Designing a minibinder against the ATP synthase epsilon chain

The chemical problem at this site was to cover greasy side chains without stranding the charges beside them. The target, the ATP synthase epsilon chain, presented valine, leucine and isoleucine on its strands, bordered by acidic residues and a polar loop. A helical binder of 68 residues had to suit both kinds of surface.

Target sequence: MAMTYHLDVVSAEQQMFSGLVEKIQVTGSEGELGIYPGHAPLLTAIKPGMIRIVKQHGHEEFIYLSGGILEVQPGNVTVLADTAIRGQDLDEARAMEAKRKAEEHISSSHGDVDYAQASAELAKAIAQLRVIELTKKAM

Starting binder: SKYEEWLKKRLAETRPLYAKFMKENGFPEEVVKEFEEVDDPIEGFKLFIEAYKKYPKLLKKKKKKKNQ

Co-folded model of the target and the binder:
């Protein structure tokens, strides 16, 4: 019998996902986190990256997250997203352009703060391209 | 909207969890107080996200102390 819990992936403006899942994987501040049924209560930041959602019978869904908060409580897990985009809604050409623009920003950056900002832009673009790739493979 | 009402109710119910998290992880007392005093739960959510962005180093991995 596959155990499940209820997952909500939401932002201030809309609900991106709501339903029963077997597990999720999300990019936390310390690295990848896997959340299974019965996981201890947890509240942690989410870095730019993705949430991998494993529904019943192993069906996968991927959502790009620009950041947010993971909230784990008994029987209910919530991802409070800053920005969320479903993998099937990401545009590969736009993500590649964003990567190119971030690379240009890095090349012209001055000082630690500017370089850090440009590096964050690049990481965001790379994360979006990764979500696109995984979404294609899961289709 | 019904979604906003649902979200506000959910955030209001979990506000103590977030405040406890902030206190336990060394967020500045003035930041915790601002979060606890905000009336609109959605504004509280935004305040929490902004605070977390400023203080990510306070949440770095903690090694568990060995017993004894």

All structures and outcomes here were computed predictions, with no experimental check. Each mutant was built on, and compared with, the best design so far, called the template. Mutations were always in the binder, and the residues they touched belonged to the target.

1. Tryptophan 6 went to arginine and lysine 60 to glycine. The indole had covered Asp8 and Val10, while the lysine grazed Glu30. What these mutations produced was weaker predicted binding. No reliable pose emerged, so new contacts could not be read, but arginine may have covered Val10 poorly, and glycine tends to loosen helices.

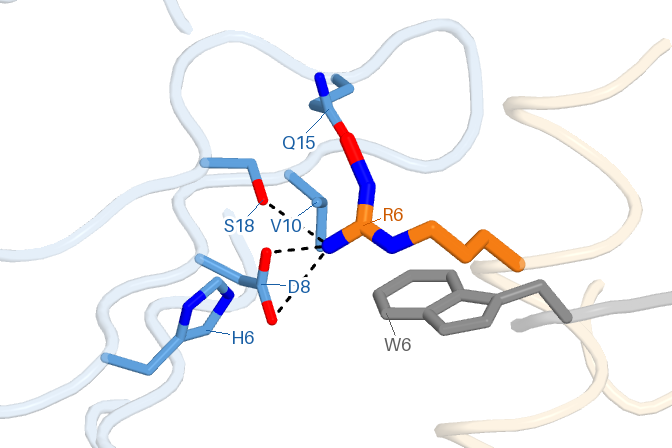
Tryptophan 6 to arginine near target Asp8, Val10 and Gln15, with the old side chain gray, the new one orange and target residues blue. Here and below, any dashes link polar atoms that lie close in one sampled model; a bond that most other predictions lack is treated as absent in the text.

2. Phenylalanine 48, which rested on Ile69, and lysine 53, which formed a salt bridge with Asp82, both became glutamate. This left the binder's modelled hold looser than the template's. Its placement was uncertain, but one acid beside a greasy residue and another facing an aspartate were both plausible liabilities.

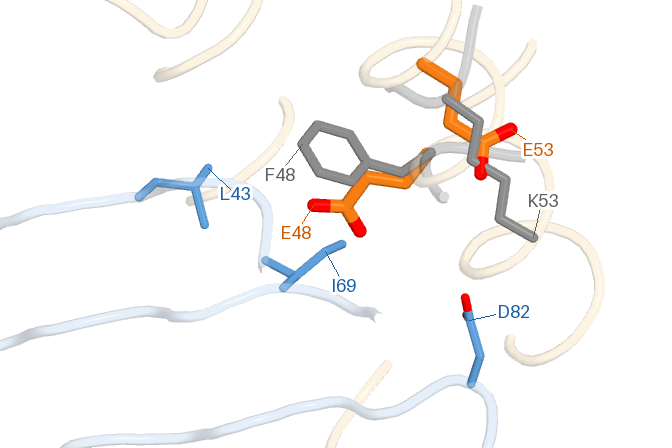
Phenylalanine 48 and lysine 53 to glutamate, with target Leu43, Ile69 and Asp82.

3. Leucine 17, lying against Glu71, and lysine 53, the partner of Asp82, were both changed to isoleucine. The outcome for predicted binding was a decline. No trustworthy pose was found, although isoleucine could not have kept the salt bridge, a possible cost shared with mutant 2.

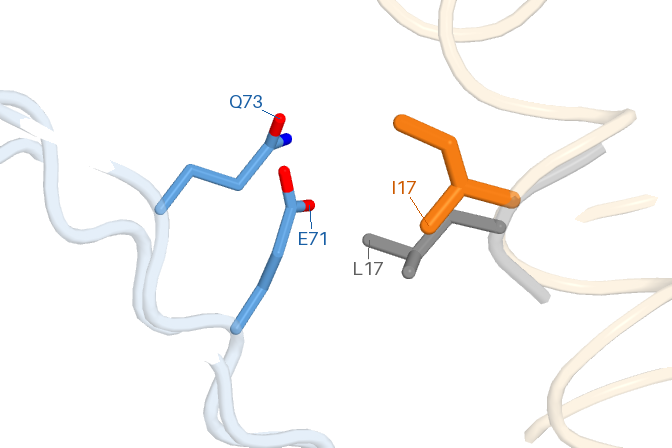
Leucine 17 to isoleucine, overlaid on the template's pose, with target Glu71 and Gln73.

4. Tyrosine 3 went to tryptophan and tyrosine 18 to isoleucine. Tyr3 had lain along Glu13, Gln14 and Gln15, hydrogen bonding to the backbone of Ser11 and Gln14. Tyr18 had touched Leu43, Glu71 and Leu80, with a hydrogen bond to Glu71. Set against the template, the mutant's computed binding was inferior. Its pose was unresolved; the indole may have been too bulky, or isoleucine too short and nonpolar for Glu71.

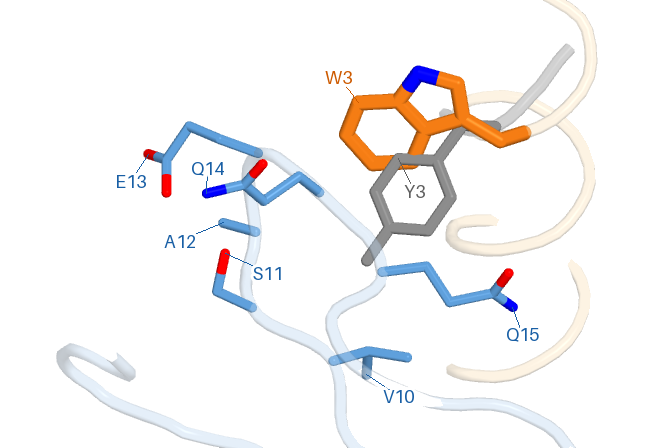
Tyrosine 3 to tryptophan, overlaid on the template's pose, with target Val10 through Gln15.

5. Isoleucine 42 became phenylalanine and isoleucine 49 became tyrosine. They had only brushed Ala12 and Ile69, respectively. The mutant was expected to bind less avidly than the template. No dependable pose explained why, though the rings may have crowded the interface or the binder's own core.

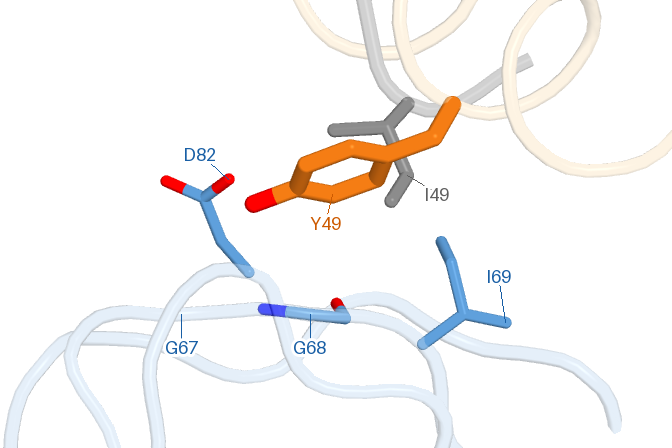
Isoleucine 49 to tyrosine, with target Gly67, Gly68, Ile69 and Asp82.

6. Tyrosine 3, on the Ser11 to Gln15 loop, went to serine, and tyrosine 52 to leucine. Tyr52 had covered Thr44, Ala45 and Ile69 and hydrogen bonded to the Ala45 backbone. This binder underperformed the template in predicted binding. It could not be placed with confidence, and either smaller side chain might have left too much surface uncovered.

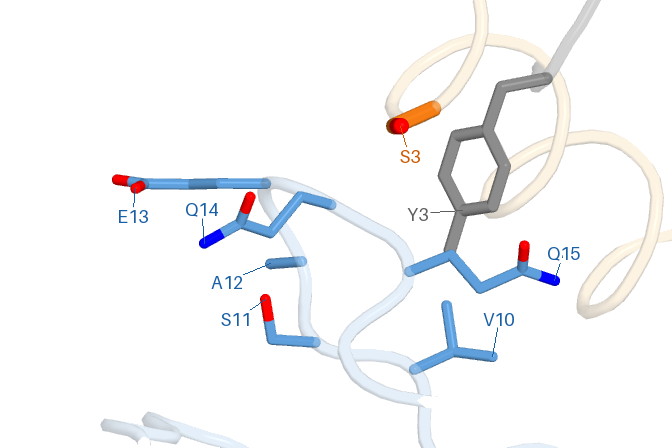
Tyrosine 3 to serine, with target Val10 through Gln15.

7. Tyrosine 3, on that same loop, became threonine, and phenylalanine 21, which met Leu43, became methionine. What the pair produced was weaker modelled binding. The geometry stayed uncertain, and the loss of either ring could have been responsible.

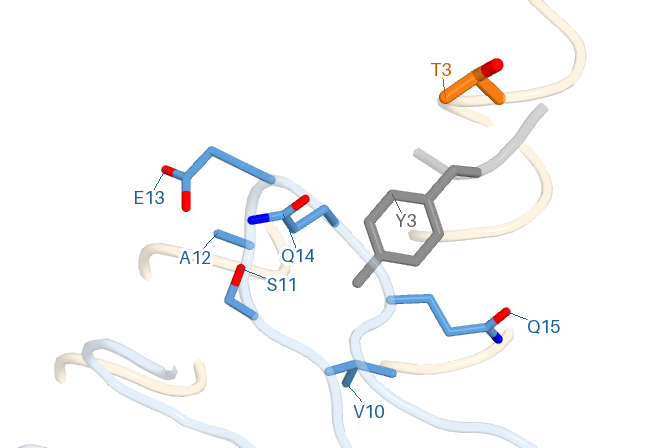
Tyrosine 3 to threonine, overlaid on the template's pose, with target Val10 through Gln15.

8. Leucine 7 went to serine and phenylalanine 45 to isoleucine. Both had touched Ala12, and Phe45 also reached Leu80. The mutations left the predicted hold looser than the template's. No credible pose resulted, but both shortened side chains, perhaps thinning the nonpolar cover around Ala12.

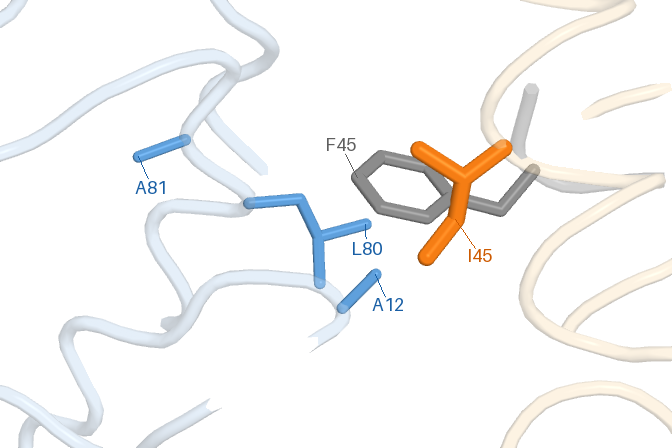
Phenylalanine 45 to isoleucine, overlaid on the template's pose, with target Ala12, Leu80 and Ala81.

9. Leucine 7, beside Ala12, was changed to tyrosine, and tyrosine 18, spanning Leu43, Glu71 and Leu80, to methionine. Computed binding declined. The pose was again unreliable. A ring may not have fitted at position 7, and methionine, like isoleucine earlier, lacked a hydroxyl for Glu71.

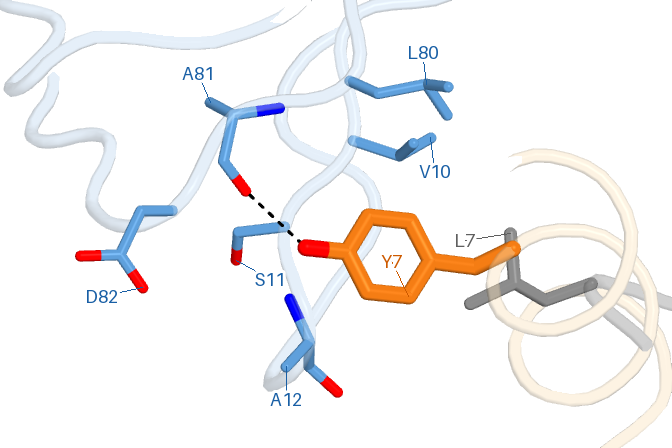
Leucine 7 to tyrosine, with target Val10 through Ala12 and Leu80 through Asp82.

10. Arginine 10, hydrogen bonded to Thr78, became histidine, and tyrosine 52, over Thr44, Ala45 and Ile69, became methionine. Against the template, predicted binding proved superior, and this mutant became the template. His10 leaned on Thr78 and hydrogen bonded to Glu71. Met52 kept Ala45 and Ile69 without the backbone hydrogen bond, while Tyr3 gained Val10 and Tyr18 gained Ile69. The new bond or better nonpolar packing may have helped, but neither mutation was tested alone.

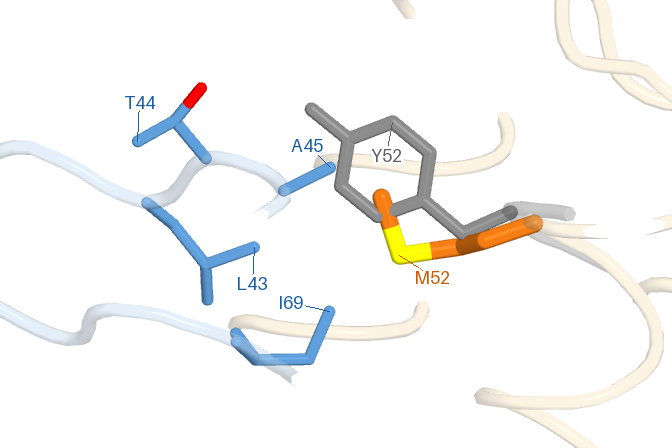
Tyrosine 52 to methionine, with target Leu43, Thr44, Ala45 and Ile69.

11. Phenylalanine 21, on Leu43, went to leucine, and leucine 59, which skimmed Ala45, to asparagine. The mutant was expected to bind less avidly than the template. Leu21 still met Leu43, and Asn59 made no lasting contact. These small differences explained little, though a ring may have covered Leu43 better.

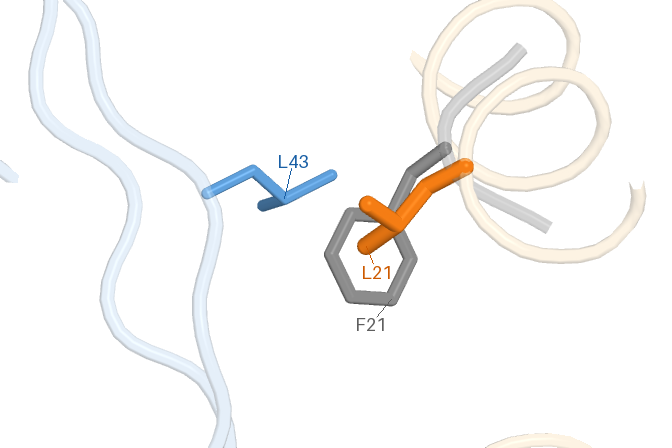
Phenylalanine 21 to leucine, with target Leu43.

12. Tyrosine 3 became phenylalanine and lysine 60 became glutamine. Tyr3 had touched Val10 and Glu13 through Gln15, with its hydrogen bonds to the loop backbone; Lys60 had no stable partner. This binder was predicted to outbind the template by a wide margin, and replaced it. Phe3 kept the packing without the hydrogen bonds, Gln60 stayed off the target, and the binder's Leu11 lost Leu80. The contacts did not explain so large a gain, but they suggested that the ring mattered more than its hydroxyl.

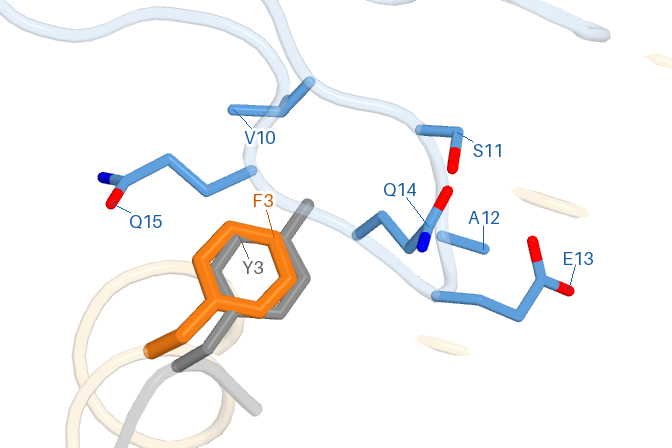
Tyrosine 3 to phenylalanine, with target Val10 through Gln15.

13. Phenylalanine 3, against Val10 and the loop, went back to tyrosine, and phenylalanine 45, against Ser11, Ala12 and Leu80, went to arginine. The result was much weaker predicted binding. Tyr3 hydrogen bonded to the Ser11 backbone, while Arg45 bonded to the backbone of Leu80 and Ala81 and formed a salt bridge with Asp82. However, the pose shifted, and Trp6 lost Asp8, Tyr18 lost Leu80 and Phe21 lost Ile69. The new polar bonds probably failed to repay the cost of burying a charge and disturbing the packing, though the restored hydroxyl may have contributed.

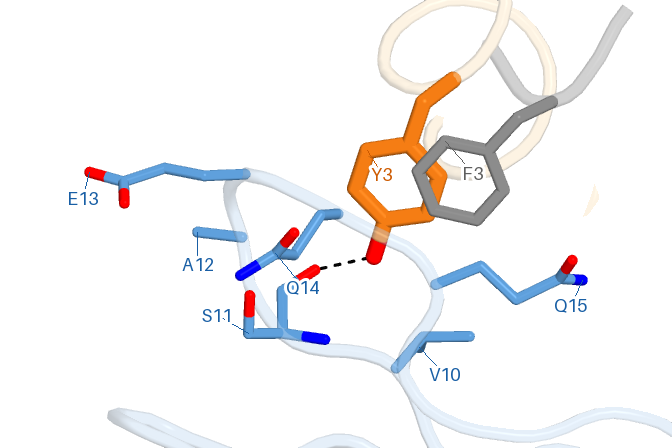
Phenylalanine 3 to tyrosine, with target Val10 through Gln15.

14. Threonine 14, at the fringe of Glu71 and Gln73, became arginine, and phenylalanine 45, against Ser11, Ala12 and Leu80, became methionine. These mutations left the modelled hold tighter, and both passed into the template. Arg14 formed a salt bridge with Glu71, and Met45 kept the ring's partners. The binder's Leu11 regained Leu80, Met52 met Ala45 and Ile49 met Ile69, which Tyr18 and Phe21 released. Charge pairing and a flexible nonpolar chain were both plausible benefits, and could not be separated.

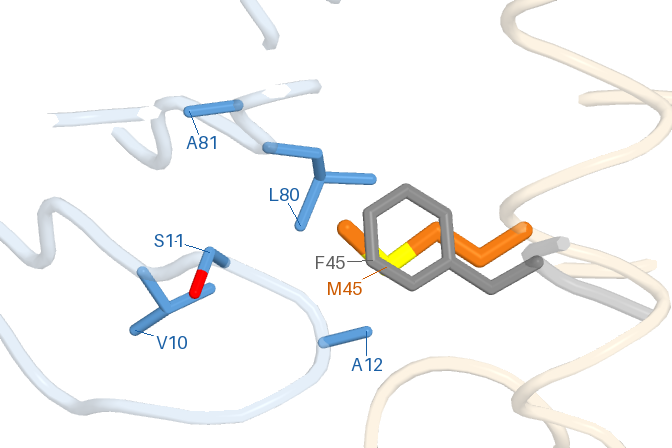
Phenylalanine 45 to methionine, with target Val10, Ser11, Ala12, Leu80 and Ala81.

15. Phenylalanine 3, touching Val10 and Glu13 through Gln15, was changed to leucine, and lysine 57, without a steady partner, to proline. The outcome was a decline in predicted binding. Leu3 met Ala12, Glu13 and Gln14 but missed Val10 and Gln15, and Pro57 stayed off the target. Despite gains elsewhere, the binder's Leu7 lost Ala12, and Leu11 and Tyr18 lost Leu80, suggesting that the first helix sat differently.

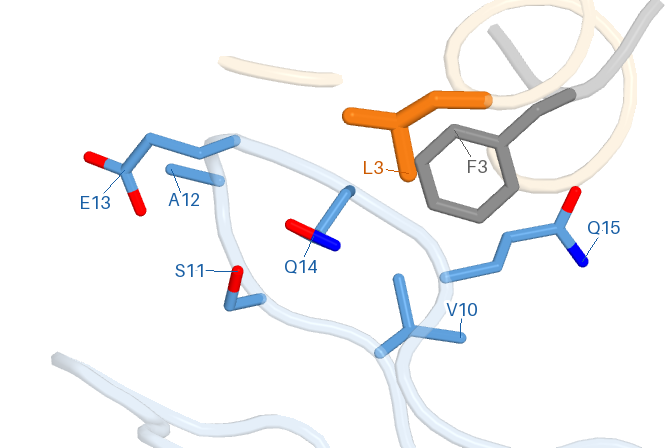
Phenylalanine 3 to leucine, with target Val10 through Gln15.

16. Phenylalanine 3, on Val10 and the loop, again became leucine, now with lysine 63, which lacked regular contacts, changed to alanine. Computed binding was inferior to the template's. Ala63 found no partner, and the same first-helix contacts vanished, so proline was not needed to explain the previous result.

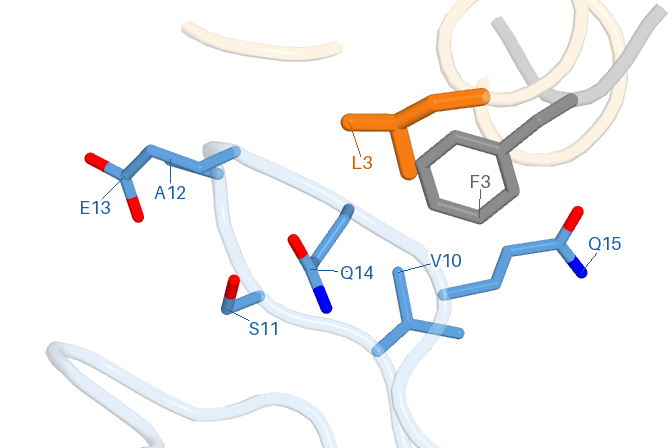
Phenylalanine 3 to leucine in mutant 16, with target Val10 through Gln15.

17. Phenylalanine 3 to leucine, at the same loop, was paired with lysine 61 to arginine, where the lysine had grazed Glu30. The mutant was expected to bind less avidly than the template. Arg61 made no persistent contact, and Leu3 again missed Val10 and Gln15, apparently too small to span them.

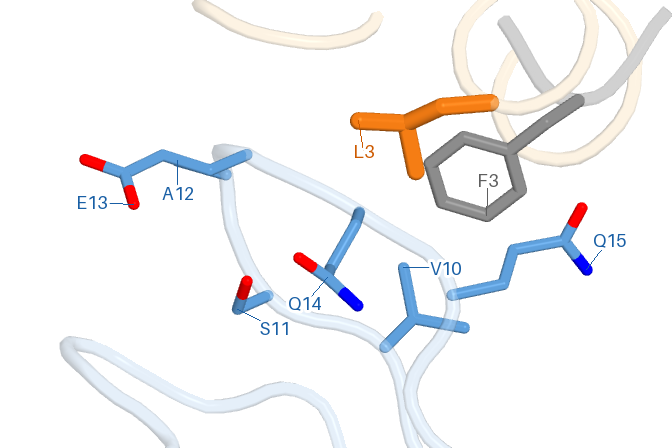
Phenylalanine 3 to leucine in mutant 17, with target Val10 through Gln15.

18. Phenylalanine 3 to leucine was combined with lysine 66 to arginine; only the phenylalanine had held a steady contact. This binder underperformed the template in predicted binding. Leu3 touched just Glu13 and Gln14, Arg66 nothing consistently, and the first-helix losses recurred. The same pattern with four different companion mutations strongly implicated the missing ring.

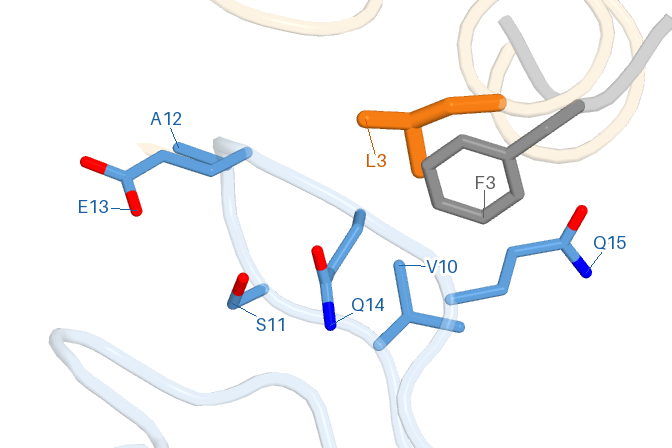
Phenylalanine 3 to leucine in mutant 18, with target Val10 through Gln15.

Mutant 14 was the best design overall, predicted to bind far better than the start, with a confidently modelled interface. It carried Phe3, His10, Arg14, Met45, Met52 and Gln60.

Final binder: SKFEEWLKKHLAERRPLYAKFMKENGFPEEVVKEFEEVDDPIEGMKLFIEAMKKYPKLLQKKKKKKNQ

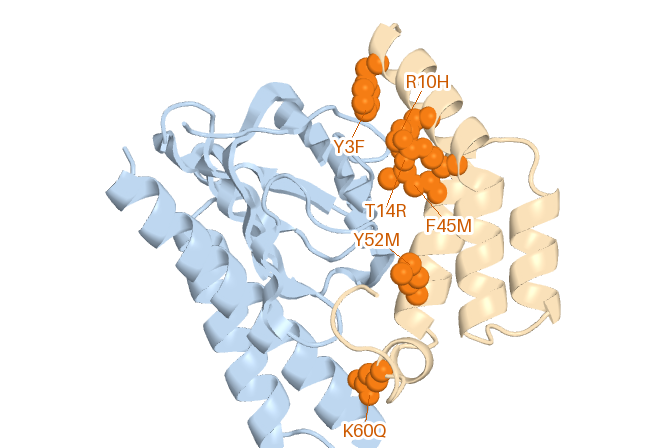
The final complex, with the target pale blue, the binder pale orange and side chains that differ from the start as orange spheres.

The predictions favored a largely nonpolar interface with polar partners for the target's acids, although paired mutations left most individual preferences tentative. The best-supported choice was phenylalanine at binder position 3, spanning the target's Val10 and the adjoining loop. On the same helix, the favored design kept Trp6 against Asp8, Leu7 on Ala12, Leu11 on Leu80 and Phe21 on Leu43. On the third helix, Met45 covered Ala12 and Leu80, while Phe48, Ile49 and Met52 surrounded Ile69. The target's Glu71 was served by the binder's His10, Arg14 and Tyr18, and its Asp82 by Lys53; the binder's Glu50 remained near Asp82, a possible repulsion that went untested.

The predictions disfavored mutants with smaller side chains at position 3, charges at 45 or 48, added rings at 7, 42 or 49, or replacements for Trp6, Tyr18, Phe21 or Lys53. Extra hydrogen bonds did not reliably improve predicted binding, and polar contacts seemed most useful when they left the nonpolar cover in place.